The target is a flavin reductase like domain-containing protein from Actinomycetes.

Target sequence: MLEQRPFRDILGQFTTGVVLITAQTPQGPAGMAVNSFTSVSLDPPLIALCAAHSSSTWPSVRAVGGFAASILGSEHEDLCRTFSTRGADRFSGRDWESTNAGHPAPADALGWLDCRIEAVHQAGDHELVVAEALEGSLSGKGGPLVFHGGRITALSA

Starting binder sequence: MKLSPEELEAYFELMASHVKKMVEEKGKDEDRVIEIVARSYGELFRENGYLTKQEIKDKLKELLRQQ

This is the structural model for those sequences.
């Protein structure tokens, strides 16, 4: 049996970016930061992410059935921390744009995708979410925010 | 997730308000924005059994004409 801490330590050696997953509802915006994000298919354009059953936020996004996925840049460490903090005021104090579908995205994200959920699969203590990318925008300025070794950092030269 | 009629209408109002802003403020094509909005939010409505994608789009166009 592989215990949780050794498993996470091994997985931490696999570097990822960080993505903000957001949706607009009549009660206000909801969102969460994830690093378990990947491309799945080019035709049709599909992405996947993993959301914990314990997430207090994922149910709000899941209920919409669609979301924006925003690729975070090296200047977004504080934004990532805010979206990882329960009870934080996540959507104030920063420039937010609306995606074409109406979901909030950081104005300075490296890019975003408007998505609709295609399929959800139960996977242990998480859901594996497959979503179709409907449209996107690429701004392309700066380097990515990076998750490695259990910590947030920036890609450096 | 099950929506009451009031919750469903709140989603339509949110979606219509967004479409209007994108057309009027950003110069976007109305039919394109309606399509993307209806696709992104459409799964919720299918789970509730109220409207097809085309019915969502038709409702949004009707709401926009009333504004």
């Amino acid at each position: 049996m592989l215990e949780q801490r050794p498993f996470r330590d091994i997985l931490g050696q696999f570097t990822t970016g960080v993505v903000l997953i957001t949706a607009q509802t009549p009660q206000g915006p909801a969102g969460m930061a994830v690093n378990s994000f990947t491309s799945v298919s080019l035709d049709p354009p599909l992405i996947a992410l993993c959301a914990a059953h314990s997430s207090s936020t994922w149910p709000s996004v899941r209920a919409v059935g669609g979301f924006a996925a925003s690729i975070l840049g090296s200047e977004h460490e504080d934004l990532c921390r805010t979206f990882s903090t329960r009870g934080a005021d996540r959507f104030s104090g920063r420039d937010w744009e609306s995606t074409n579908a109406g979901h909030p995205a950081p104005a300075d994200a490296l890019g975003w995708l408007d998505c609709r959920i295609e399929a959800v699969h139960q996977a242990g203590d998480h859901e594996l979410v497959v979503a179709e990318a409907l449209e996107g925008s690429l701004s392309g300025k700066g380097g990515p925010l990076v998750f490695h070794g259990g910590r947030i950092t920036a890609l450096s030269a | 997730m099950k929506l009451s009629p009031e919750e469903l209408e709140a989603y339509f109002e949110l979606m219509a308000s967004h479409v209007k802003k994108m057309v009027e403020e950003k110069g976007k094509d109305e039919d394109r924005v309606i399509e993307i909005v209806a696709r992104s939010y459409g799964e919720l409505f299918r789970e509730n059994g109220y409207l097809t994608k085309q019915e969502i789009k038709d409702k949004l166009k009707e709401l926009l004409r009333q504004q």

All structures and binding outcomes here are computed predictions, and none has been measured in an experiment.

## V19I in helix 1

The binder substitution V19I ranks higher than the starting design and becomes the parent. Neither valine nor isoleucine keeps a steady contact with the target, so any benefit is probably indirect, perhaps through packing within the binder.

The interface does shift nearby. Binder M1 and L3 now rest against target P26, and binder Y11 gains a hydrogen bond to the backbone of target Q24. Meanwhile, binder A10 lets go of target P26, and binder L14 leaves target T25 and P26.

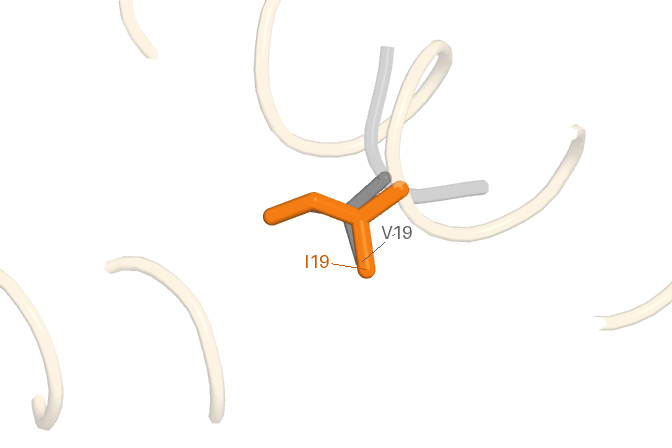
V19I has no target residue near enough to draw; close-ups show the old side chain in gray, the new one in orange and target residues in blue. The close-ups each come from a single predicted structure, whose polar contacts are dashed; the discussion ignores those that don't recur across predictions.

## E43I in helix 2

E43I is inferior to the parent by the score. The glutamate lies against target G65, whereas isoleucine touches target I117 instead. That hydrophobic pairing looks reasonable, but the contacts gained with V19I disappear, and binder A10 and L14 return to their starting arrangement. This distant shift may matter more than the local contact.

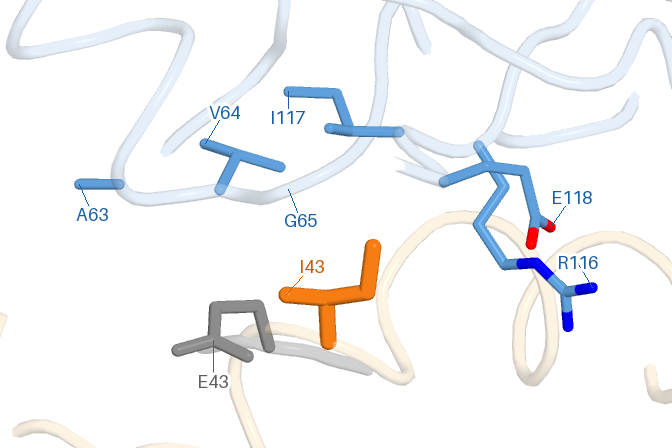
E43I beside target G65, R116 and I117.

## E43L in helix 2

With E43L, the variant ranks lower than the parent. Leucine also trades target G65 for I117, and the binder's N-terminal contacts revert in the same way. Since both side chains behave alike, isoleucine's branching close to the backbone is unlikely to be the cause.

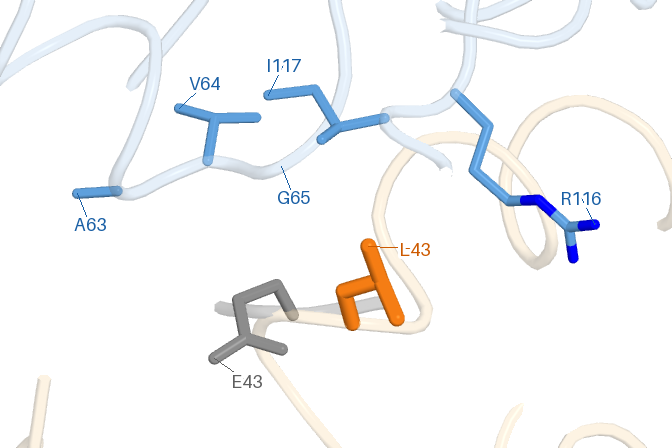
E43L with target G65, R116 and I117.

## R39L in helix 2

R39L leaves the ranking essentially unchanged, and the parent stays. The arginine forms a salt bridge with target E132 and touches L134, but it also sits near the positive charge of target R116. Leucine removes both the attraction and the repulsion, packing against target R116 and L134, while binder I36 loses touch with target D114. The gains and losses plausibly cancel.

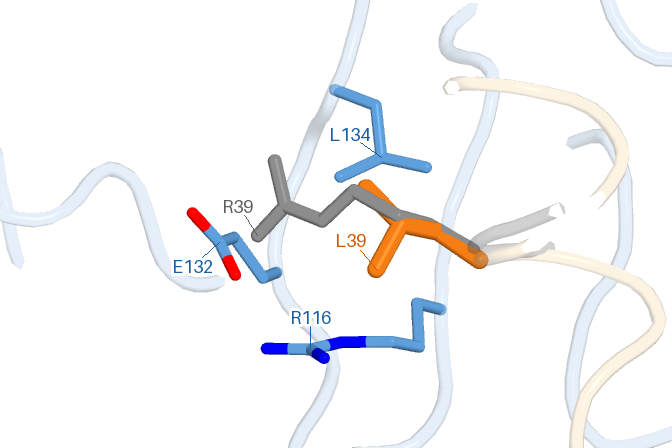
R39L among target R116, E132 and L134.

## M15E in helix 1

M15E ranks far lower than the parent. The methionine only grazes target Q24 and A101, yet with glutamate the model cannot place the binder confidently, so there are no new contacts to interpret. One possibility is that methionine supports the binder's own packing, where a charge would be costly.

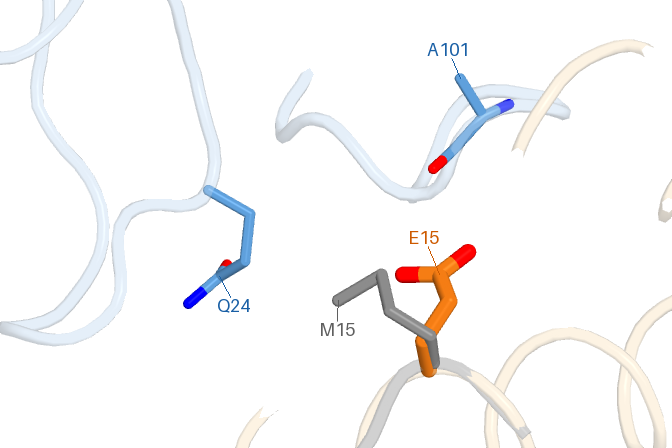
M15E near target Q24 and A101, with the variant laid onto the parent's pose.

## Y41F in helix 2

The score puts Y41F about level with the parent, which is retained. Tyrosine packs against target Q24, V64, A101 and H103, and forms hydrogen bonds with H103 and the backbone of A101 and G102. Phenylalanine keeps the packing and loses the hydrogen bonds. The hydroxyl therefore seems to add little, perhaps because its bonds only repay the cost of taking it out of water.

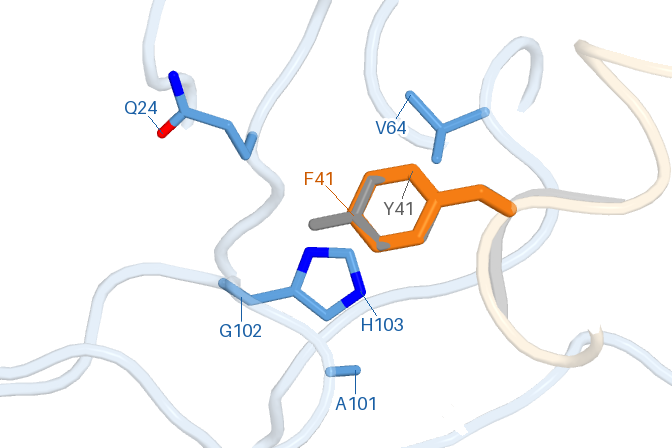
Y41F surrounded by target Q24, V64, A101, G102 and H103.

## L14F in helix 1

L14F makes no real difference to the ranking and is not kept. Leucine and phenylalanine both lean on target Q24. The larger ring finds no new partner, which suggests that extra hydrophobic bulk has little to offer here.

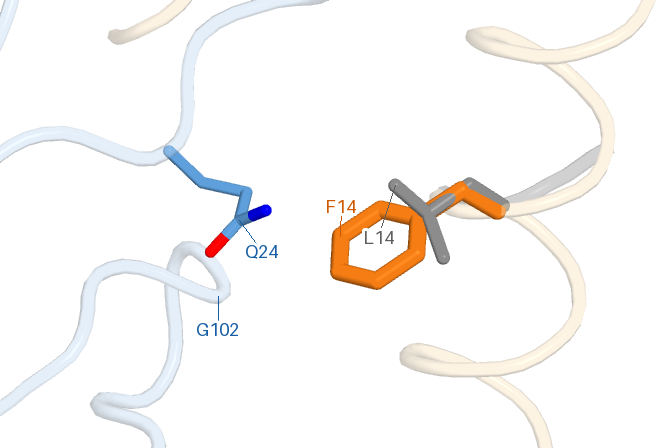
L14F next to target Q24 and G102.

## H18I in helix 1

By the score, H18I is far inferior to the parent. The histidine makes hydrogen bonds to the target backbone at T99, N100 and G102, and also touches A101 and G102. Isoleucine has no polar side-chain atoms and keeps only the packing against G102.

Elsewhere, binder S40 loses its hydrogen bond to the backbone of target C115, while binder K28 gains one to target N100. The likely lesson is that this stretch of target backbone needs a polar partner.

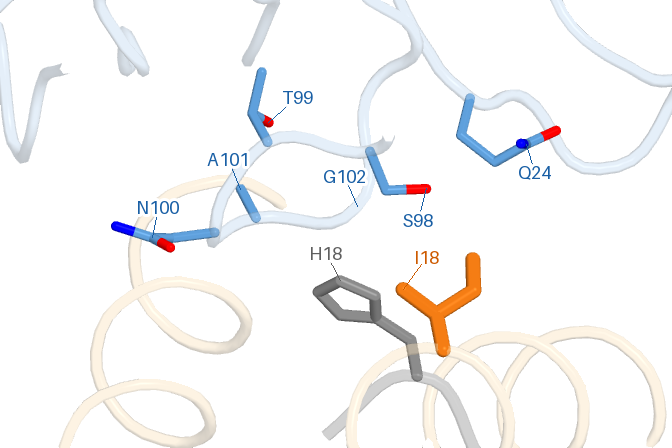
H18I against target T99, N100, A101 and G102.

## L44V in helix 2

Shortening the side chain with L44V gives a variant that ranks lower. Leucine reaches both target P26 and V64, and its backbone forms a hydrogen bond with that of V64. Valine retains only the packing on V64. Binder M1 and L3 also leave target P26, with A10 and L14 moving in, and M1 loses target A63. Leucine's length appears useful for spanning these target loop and helix residues.

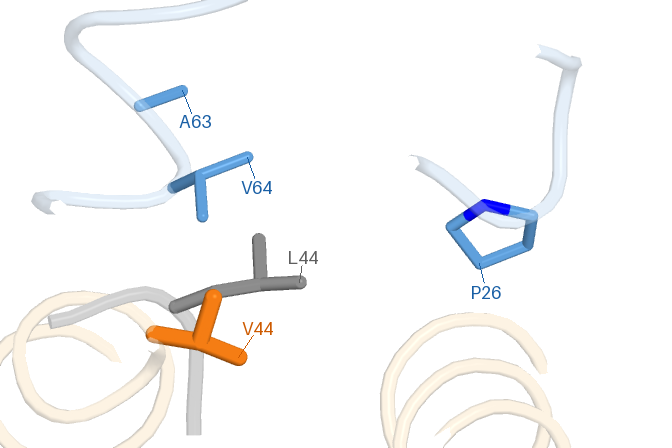
L44V with target P26, A63 and V64.

## R32K in helix 2

R32K ranks below the parent. Arginine forms a salt bridge with target E135 and a hydrogen bond to the backbone of target L134. Lysine carries the same charge but holds no steady contact, and the binder's N-terminal contacts again revert to the starting pattern. The reach and broad hydrogen-bonding head of arginine probably matter more than charge alone.

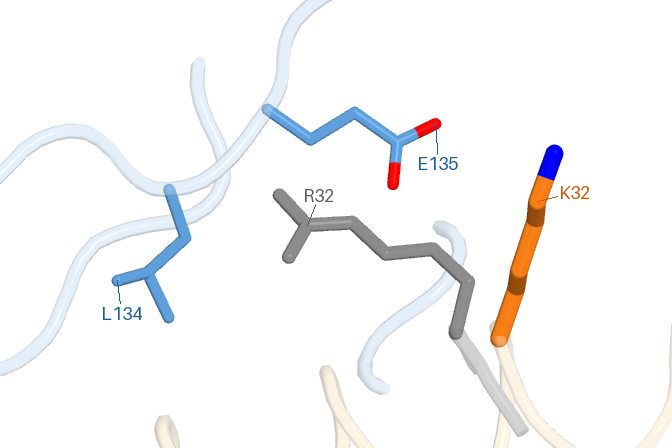
R32K near target L134 and E135.

## Y11R in helix 1

The Y11R variant is inferior by the score, and by a wide margin. Tyrosine covers target T25 and P26 while making a hydrogen bond to the backbone of target Q24. Arginine touches only P26, and binder M1 loses its contact with target A63. Aromatic rings stack well on proline, and a flexible, charged chain is probably a poor replacement on this loop.

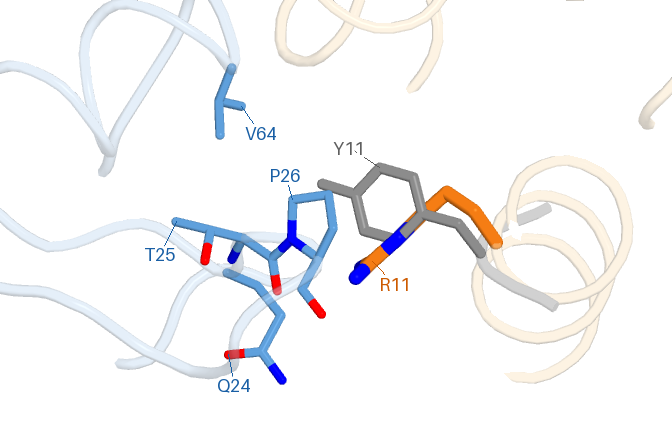
Y11R at the target's Q24, T25 and P26.

## Y41H in helix 2

Y41H is superior by the score and joins V19I in the new parent. Histidine has fewer contacts than tyrosine, keeping the packing on target V64 and H103 and the hydrogen bond to the backbone of A101.

The gains come a little further along the helix, where new backbone-to-backbone hydrogen bonds link binder E43 to target V64 and binder L44 to target A63. The smaller ring may let helix 2 settle more snugly. That would fit the neutral result for phenylalanine, which is nearly as bulky as tyrosine.

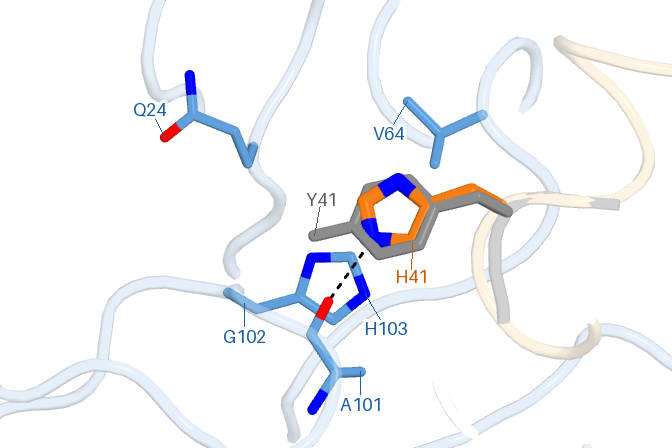
Y41H among target Q24, V64, A101, G102 and H103.

## M1I at the N-terminus

M1I ranks about the same as the new parent and is set aside. Methionine lies against target P26, Q27 and A63, whereas isoleucine merely brushes Q27 and A63. These terminal contacts seem to contribute little by themselves, so their loss in earlier variants may have been more symptom than cause.

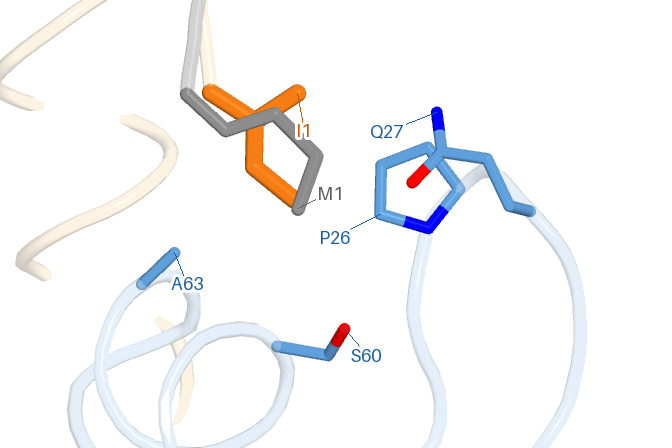
M1I near target P26, Q27 and A63.

## E43I alongside H41

On the parent carrying H41, E43I has no clear effect on the ranking and is not adopted. Isoleucine preserves the glutamate's backbone hydrogen bond with target V64 and its contact with G65, and adds packing on A63. Binder R39 also gains a contact with target R116.

Earlier, this same substitution moved to target I117 and ranked lower. The backbone bonds that arrived with H41 may now hold the helix in place, showing how an outcome can depend on its parent.

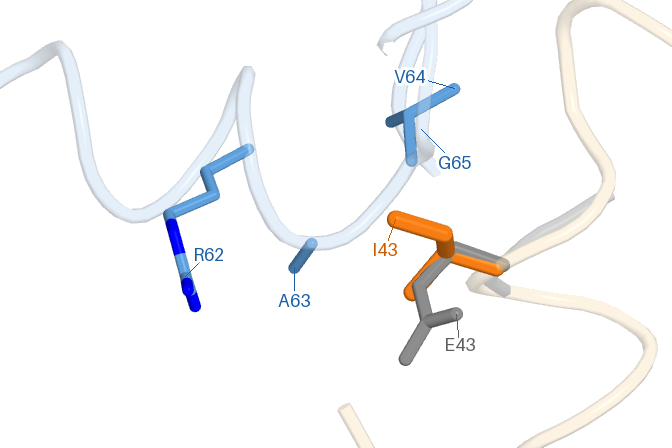
E43I beside target R62, A63, V64 and G65.

## E43D in helix 2

E43D and the parent score much alike, so the parent stands. Aspartate, though shorter, keeps both the backbone hydrogen bond with target V64 and the contact with G65. With H41 present, this position appears to work mainly through its backbone.

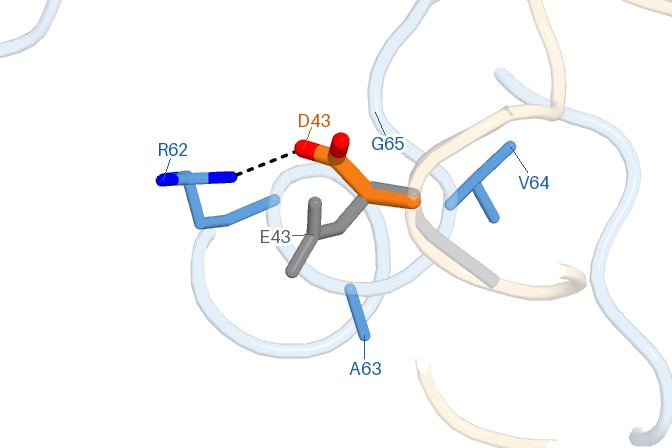
E43D with target R62, A63, V64 and G65.

## L14E in helix 1

L14E ranks neither clearly higher nor lower, and it is not carried forward. Glutamate replaces leucine's packing on target Q24 with a hydrogen bond to the same residue, and binder E43 picks up a contact with target A63. Together with L14F, this points to a tolerant site, in sharp contrast to neighbouring binder position 15.

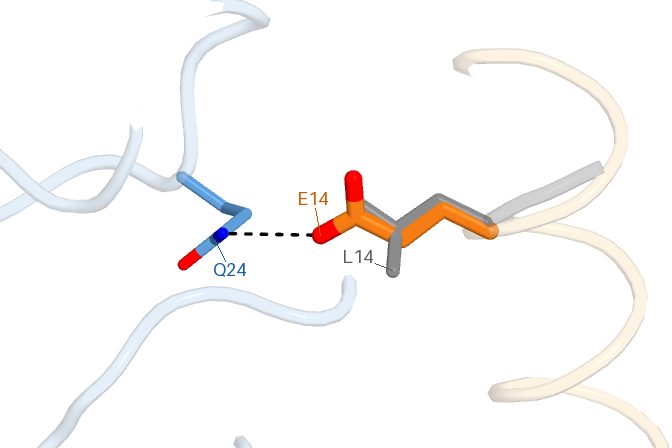
L14E next to target Q24.

## What this target wants

The best design is V19I/Y41H. It ranks far higher than the starting design, and its interface is predicted with confidence.

Final binder sequence: MKLSPEELEAYFELMASHIKKMVEEKGKDEDRVIEIVARSHGELFRENGYLTKQEIKDKLKELLRQQ

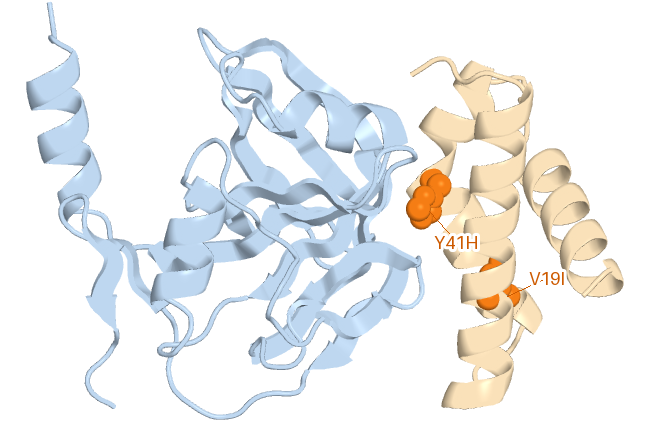
The final complex, with the target in pale blue, the binder in pale orange and the substituted side chains I19 and H41 as orange spheres.

In binder helix 1, the predictions favor tyrosine at position 11 to cover the target's T25 and P26, and histidine at 18 to hydrogen-bond with the target backbone from T99 to G102. They also favor methionine over glutamate at 15 and isoleucine over valine at 19, although neither position makes much direct contact.

In helix 2, they favor arginine at 32 for target L134 and E135, a compact histidine at 41 against target V64 and H103, and leucine at 44 to span target P26 and V64. Binder I36, V37 and S40 also sit in the modelled interface, but their importance is untested.

Binder positions 1, 14 and 39 tolerate the substitutions tried, as does 43 once H41 is present. The changes predicted to hurt, and so the ones to avoid, are arginine at 11, glutamate at 15, isoleucine at 18, lysine at 32, valine at 44, and isoleucine or leucine at 43 while position 41 is still tyrosine.